# Side-chain swaps in a minibinder for a blue copper domain protein

The target is a blue (type 1) copper domain-containing protein from Actinomycetes.

Target sequence: MANAWAAQGNTYSLHTGDPGAAGTANEATGGGYSRQNTTWGSASAGTVTGSQITFTVVAGSYTHMCRWNGSTLLNVFDTTDAIVNPAGEVKVTPSYTYTGD

Starting binder sequence: SEKETFSENLEYPGGTIEFSITEDLDTGEMTGNLSVSTPDGKKEVDAKITKDGDYLKVYDEKNNKEAKAKGKTMSAAQKAVQKLLQ

Every structure and effect described here is a computed prediction, and binding has not been measured.

## Leu25Phe

Q: What does Leu25Phe do in a binder loop?

A: Predicted affinity stays level with that of the starting design, which remains the reference, the best design so far. Leucine only grazes target Tyr98, and phenylalanine finds no lasting partner.

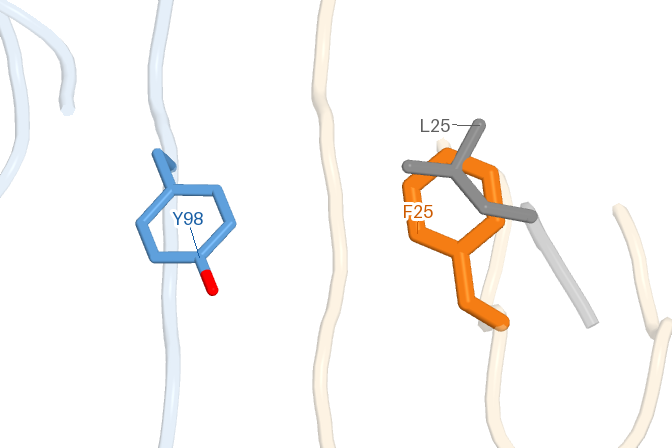
Leu25Phe near target Tyr98, with the old side chain gray, the new one orange and target residues blue. The close-ups each come from a single predicted structure, whose polar contacts are dashed; a bond that most other predictions lack is treated as absent in the text.

## Thr73Gln

Q: How does Thr73Gln fare, just before the binder's helix?

A: It is expected to leave affinity about the same, so the reference stands. Glutamine still rests against target Asp78 but loses threonine's hydrogen bond to it, suggesting that this bond contributes little.

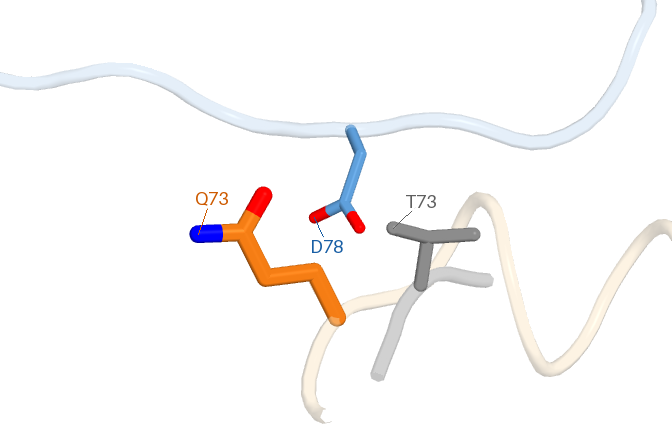
Thr73Gln beside target Asp78.

## Glu8Phe

Q: What follows from Glu8Phe in the binder's first strand?

A: The swap is expected to enhance affinity, and this mutant becomes the reference. Glutamate touches only target Met65, whereas phenylalanine also reaches the target's Tyr12, Phe77, Thr79, Val92 and Pro94. This largely nonpolar patch probably suits an aromatic ring better than a charged group, which is costly to remove from water.

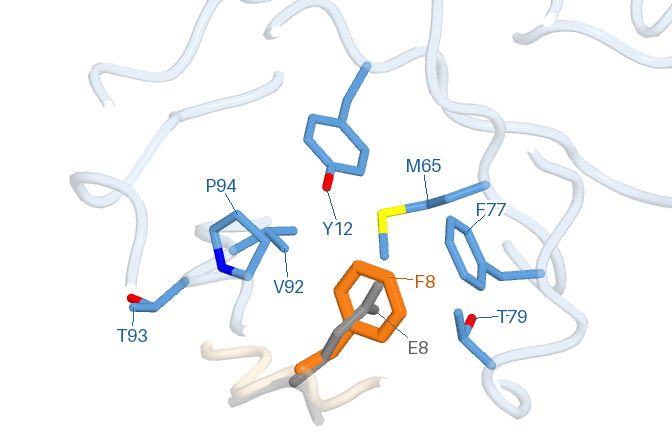
Glu8Phe among target Tyr12, Met65, Phe77, Thr79, Val92 and Pro94.

## Ile17Lys

Q: What is the effect of Ile17Lys in the binder's second strand?

A: Enhanced affinity is expected, and lysine is carried forward. Isoleucine lies against target Thr80 and Ala82. Lysine still touches Thr80 and adds hydrogen bonds to it and to the target backbone from Thr79 to Asp81. That stretch seems to reward a hydrogen-bond donor. Elsewhere, binder Glu11 gains a hydrogen bond to target Gln52.

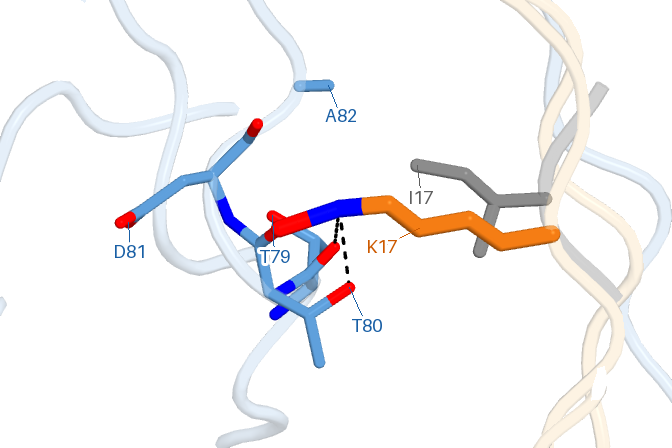
Ile17Lys with target Thr79, Thr80, Asp81 and Ala82.

## Phe6Tyr

Q: How does the first strand respond to Phe6Tyr?

A: Expected affinity hardly moves, and the reference keeps phenylalanine. Either ring nestles against target Trp5, Phe77 and Tyr96, so the added hydroxyl appears to offer this aromatic cluster little.

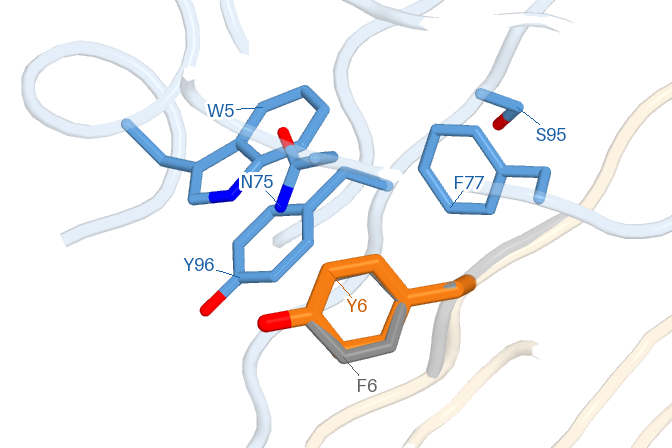
Phe6Tyr beside target Trp5, Phe77 and Tyr96.

## Phe8Ile

Q: What happens with Phe8Ile in the same strand?

A: It is expected to reduce affinity, so phenylalanine stays. The reference's ring spans target Met65 and Thr79, while isoleucine reaches only Met65. Binder Leu10 and Ser75 also lose packing. Being nonpolar seems insufficient here without the ring's size or shape.

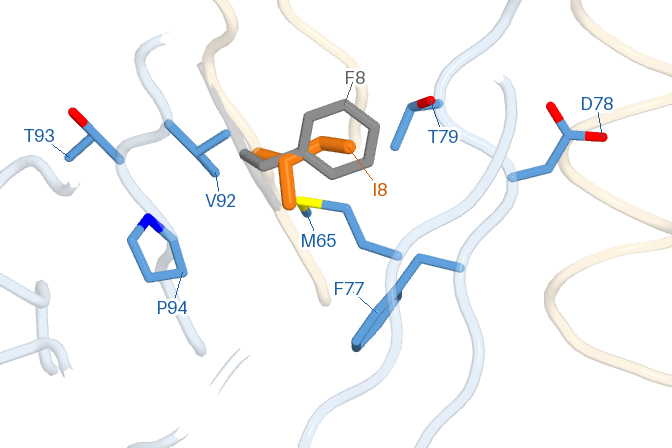
Phe8Ile with target Met65, Phe77, Thr79 and Val92.

## Glu2Ile + Ser7Ala + Leu34Glu

Q: How does the mutant Glu2Ile + Ser7Ala + Leu34Glu compare?

A: Reduced affinity is predicted, and it is set aside. Binder Ile2 touches target Tyr98 but cannot make glutamate's hydrogen bond. Binder Ala7 keeps the backbone bond to target Ser95 without serine's packing, and in the third strand Glu34 loses leucine's faint contact with target Thr80. No single swap can be blamed.

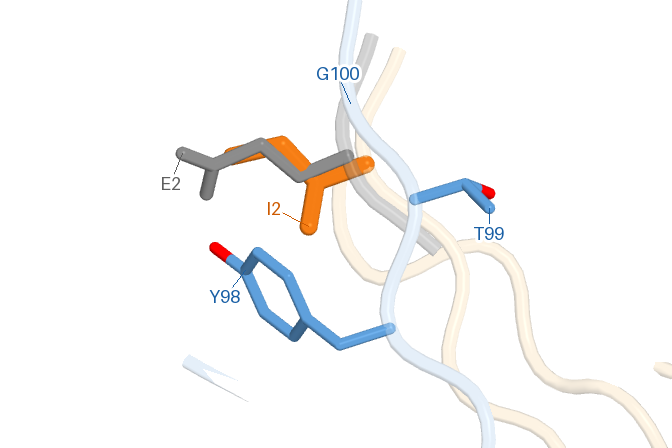
Glu2Ile near target Tyr98, Thr99 and Gly100.

## Lys17Asn

Q: What does Lys17Asn do in the second strand?

A: Affinity is expected to hold steady, and lysine remains. Asparagine keeps hydrogen bonds to the backbone of target Thr79 and Thr80, though not Asp81. Since a neutral amide does about as well, hydrogen bonding probably matters more here than positive charge.

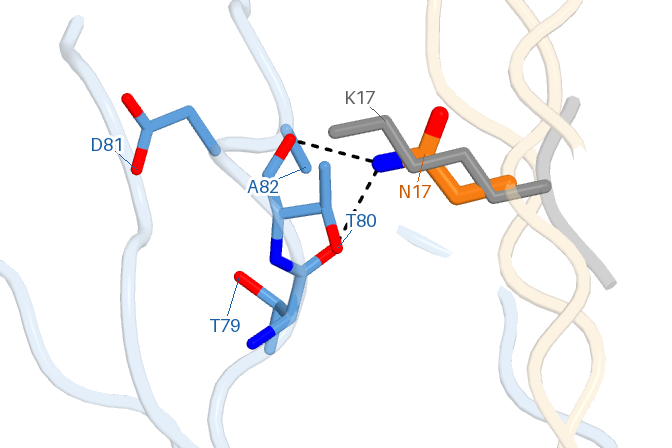
Lys17Asn beside target Thr79, Thr80 and Asp81.

## Pro13Lys + Gly14Met + Gln78Trp

Q: What comes of Pro13Lys + Gly14Met + Gln78Trp?

A: Together they are expected to reduce affinity, and none is kept. The binder loop loses proline's packing against target Val84, while methionine, like glycine, only brushes target Ile83. In the helix, tryptophan gives up glutamine's contact with target Phe77 and its bond to the target Asp78 backbone. Replacing proline and glycine may also disturb the turn, but these effects cannot be separated.

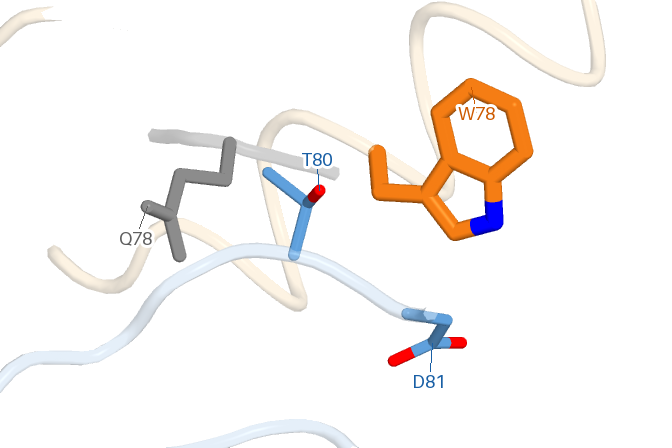
Gln78Trp near target Thr80 and Asp81, with the old binder laid onto the new pose.

## Lys3Gly + Thr5Gly + Phe6Tyr

Q: How does Lys3Gly + Thr5Gly + Phe6Tyr fare in the first strand?

A: Predicted affinity falls, leaving the reference in place. The glycines preserve the backbone bonds to target Thr99 and Thr97, but the ring at binder position 6 loses target Trp5. Phe6Tyr alone is neutral, so the glycines plausibly loosen the strand.

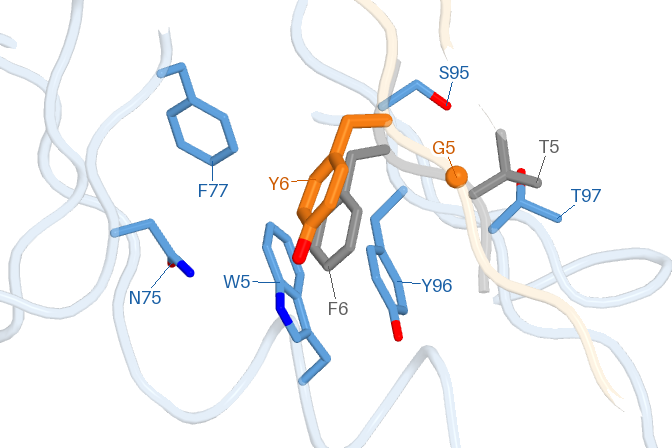
Phe6Tyr and Thr5Gly with target Trp5, Phe77, Tyr96 and Thr97.

## Asn9Ile + Leu10Thr + Ser75Val

Q: What results from Asn9Ile + Leu10Thr + Ser75Val?

A: The combination is expected to enhance affinity, and all three swaps enter the reference. Binder Ile9 retains the backbone bond to target Thr93, while binder Thr10 loosens leucine's contact with target Val90. In the helix, Val75 touches target Val76 but loses Phe77. Binder Phe8, however, regains target Phe77, Val92 and Pro94, so the benefit may be indirect.

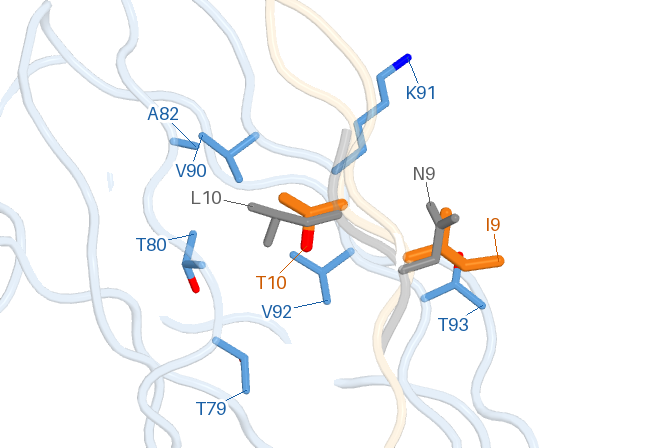
Leu10Thr and Asn9Ile near target Val90, Lys91, Val92 and Thr93.

## Glu2Asp + Ile9Asn + Val75Ser

Q: Where does Glu2Asp + Ile9Asn + Val75Ser stand against the reference?

A: It is expected to reduce affinity and is not adopted. The swapped residues keep their respective target partners, Tyr98, Thr93 and Val76. Binder Glu11 loses its bond to target Gln52, but the contacts otherwise explain little.

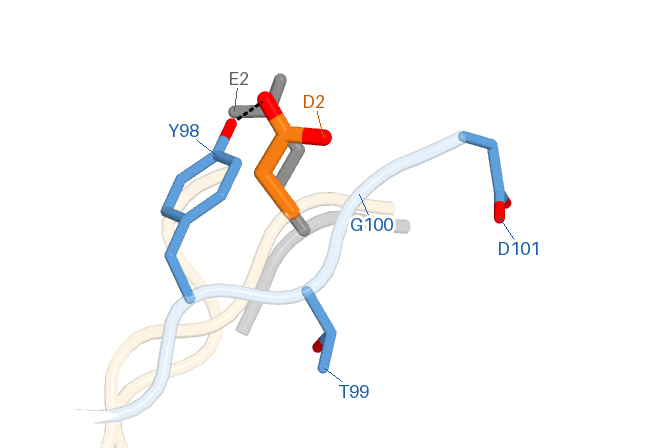
Glu2Asp near target Tyr98 and Thr99.

## Phe19Leu + Gln78Met + Gln82Asn

Q: What is the effect of Phe19Leu + Gln78Met + Gln82Asn?

A: Lower affinity is expected, so the reference holds. In the second strand, leucine barely reaches target Thr79, where phenylalanine rests. In the helix, methionine loses the hydrogen bond to the target Asp78 backbone. The shorter asparagine keeps its bonds to target Asp78 but no longer lies against Thr79 and Asp81. Any of these losses could contribute.

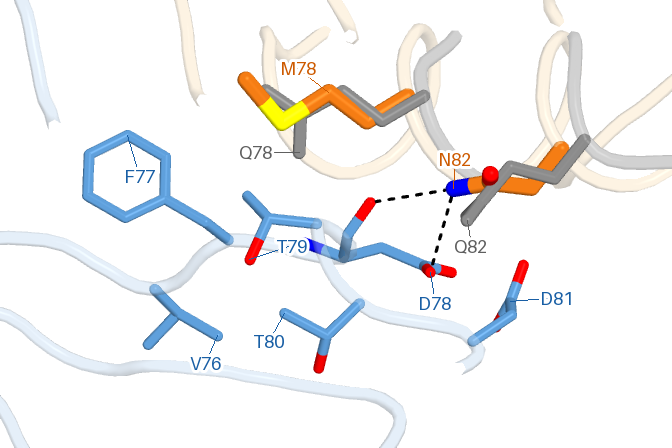
Gln82Asn and Gln78Met with target Phe77, Asp78, Thr79 and Asp81.

## Glu2Asp

Q: What does Glu2Asp do alone?

A: No real change in affinity is predicted, and glutamate stays. Both acids touch and hydrogen-bond to target Tyr98, so this end of the binder apparently accepts either length.

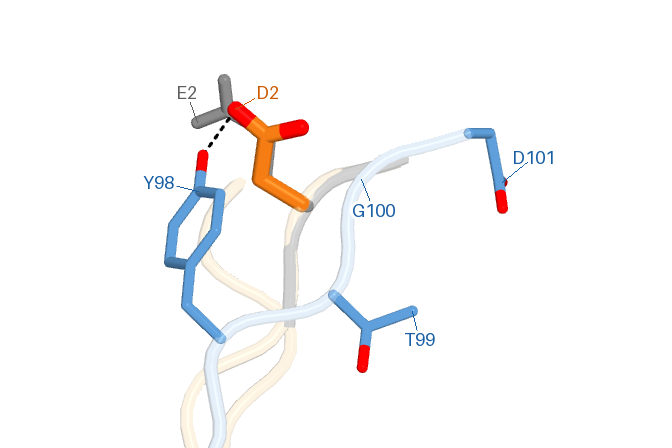
Glu2Asp alongside target Tyr98 through Asp101.

## Ile9Asn

Q: How does Ile9Asn fare by itself?

A: Expected affinity is about the same, and isoleucine remains. Either residue bonds to target Thr93 through its backbone, which may explain the tolerance. Binder Glu11 again loses its bond to target Gln52, suggesting that this bond is dispensable.

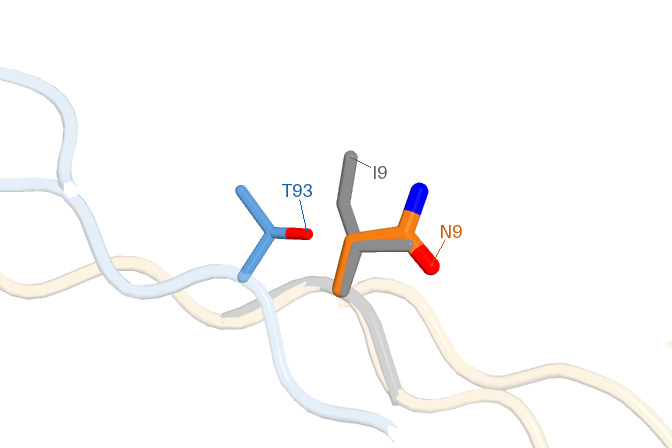
Ile9Asn beside target Thr93.

## Ile9Val + Gln78Phe + Gln82Met

Q: What happens with Ile9Val + Gln78Phe + Gln82Met?

A: These swaps are expected to reduce affinity sharply and are dropped. Valine preserves the backbone bond to target Thr93. In the helix, both glutamines' hydrogen bonds to target Asp78 vanish. Phenylalanine lies against target Phe77 and Asp78, while methionine only skims Thr79 and Asp81. Losing both polar anchors is the likeliest cause, although neither swap is tested alone.

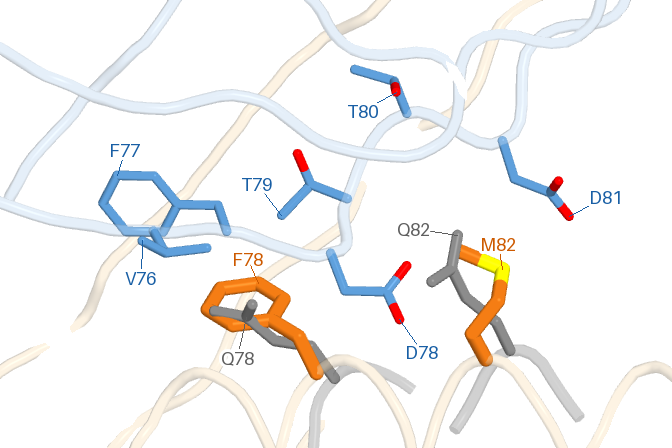
Gln82Met and Gln78Phe with target Phe77, Asp78, Thr79 and Asp81.

## Thr10Ile + Gln82Asn + Leu85Ala

Q: How does the mutant Thr10Ile + Gln82Asn + Leu85Ala compare?

A: Its predicted affinity is reduced, and the reference is unchanged. Isoleucine gains packing against target Thr79 and Val92. Asparagine still bonds to target Asp78 but trades Thr79 and Asp81 for Thr80, and binder Lys17 loses its bond to the target Thr80 backbone. Neither residue at binder position 85 makes lasting target contact, so any effect there is probably indirect.

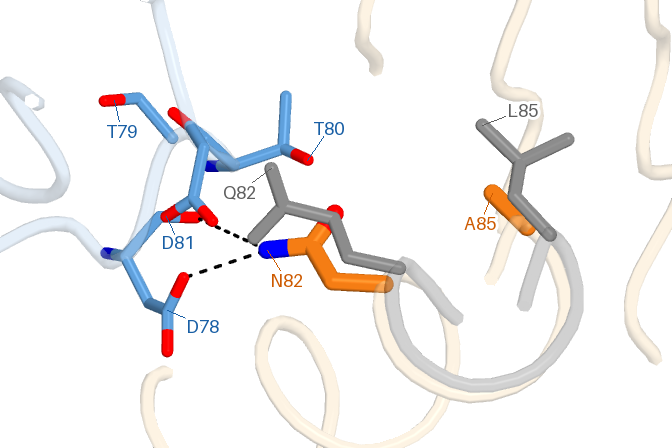
Gln82Asn and Leu85Ala with target Asp78 through Asp81.

## Val75Ser

Q: What does Val75Ser do on its own?

A: It is expected to reduce affinity, so valine stays. Valine sits against target Val76, whereas serine only grazes target Val76 and Asp78. In this reference, the smaller polar residue seems unable to maintain that packing as well.

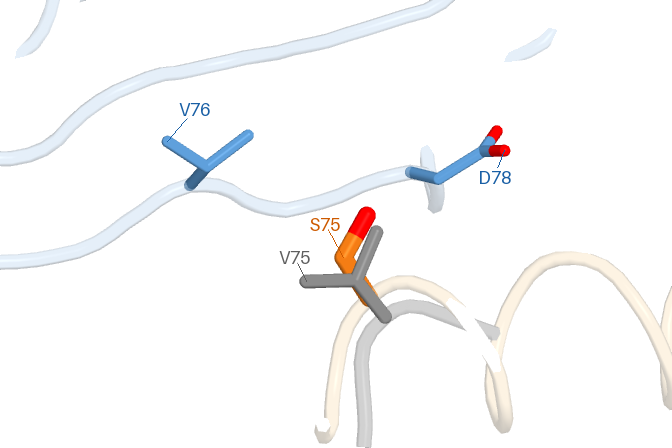
Val75Ser near target Val76 and Asp78.

## Thr10Leu + Phe19Leu + Val75Ser

Q: What comes of Thr10Leu + Phe19Leu + Val75Ser?

A: Enhanced affinity is expected, making this mutant the reference. Binder Leu10 settles against target Thr79 and Val90, replacing threonine's glancing contacts, while binder Leu19 gives up Thr79. Binder Ser75 now touches target Val76 and Phe77, so serine's fit seems to depend on its surroundings. Binder Lys17 and Gln82 gain hydrogen bonds to target Thr79 and Thr80 respectively, although binder Phe8 loses some packing. Joint repacking around target Thr79 may explain the gain.

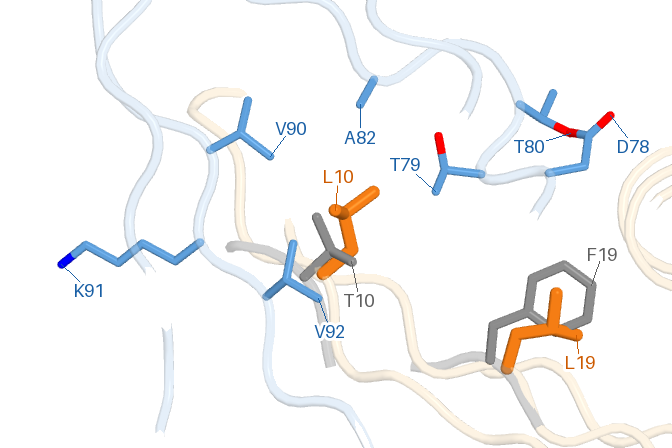
Thr10Leu and Phe19Leu with target Asp78, Thr79 and Val90.

## The best design

This last mutant is the best overall, with far higher predicted affinity than the start. Its net swaps are Glu8Phe + Asn9Ile + Ile17Lys + Phe19Leu.

Final binder sequence: SEKETFSFILEYPGGTKELSITEDLDTGEMTGNLSVSTPDGKKEVDAKITKDGDYLKVYDEKNNKEAKAKGKTMSAAQKAVQKLLQ

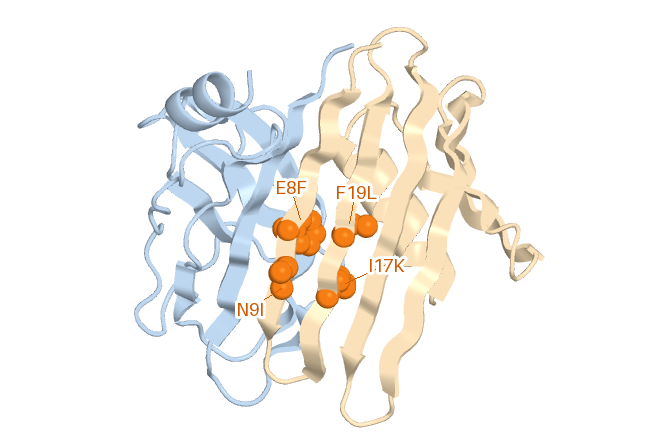
The whole final complex, with the target pale blue, the binder pale orange and side chains that differ from the start as orange spheres.

## What this target wants from a binder

The predictions favor a first strand that pairs, backbone to backbone, with target Lys91 through Asp101. On that strand they favor aromatic rings at position 6, against target Trp5, Phe77 and Tyr96, and at position 8, against target Met65 and Thr79.

Along target Asp78 to Asp81, they favor hydrogen-bond donors: lysine or asparagine at binder position 17 and, judging from combined swaps, glutamine at 78 and 82. Binder positions 10, 19 and 75 are best judged together, with leucine, leucine and serine faring best.

The predictions argue against glutamate or isoleucine at binder position 8. Less directly, they also disfavor glycines in the pairing strand and nonpolar replacements for the two helix glutamines, especially both at once.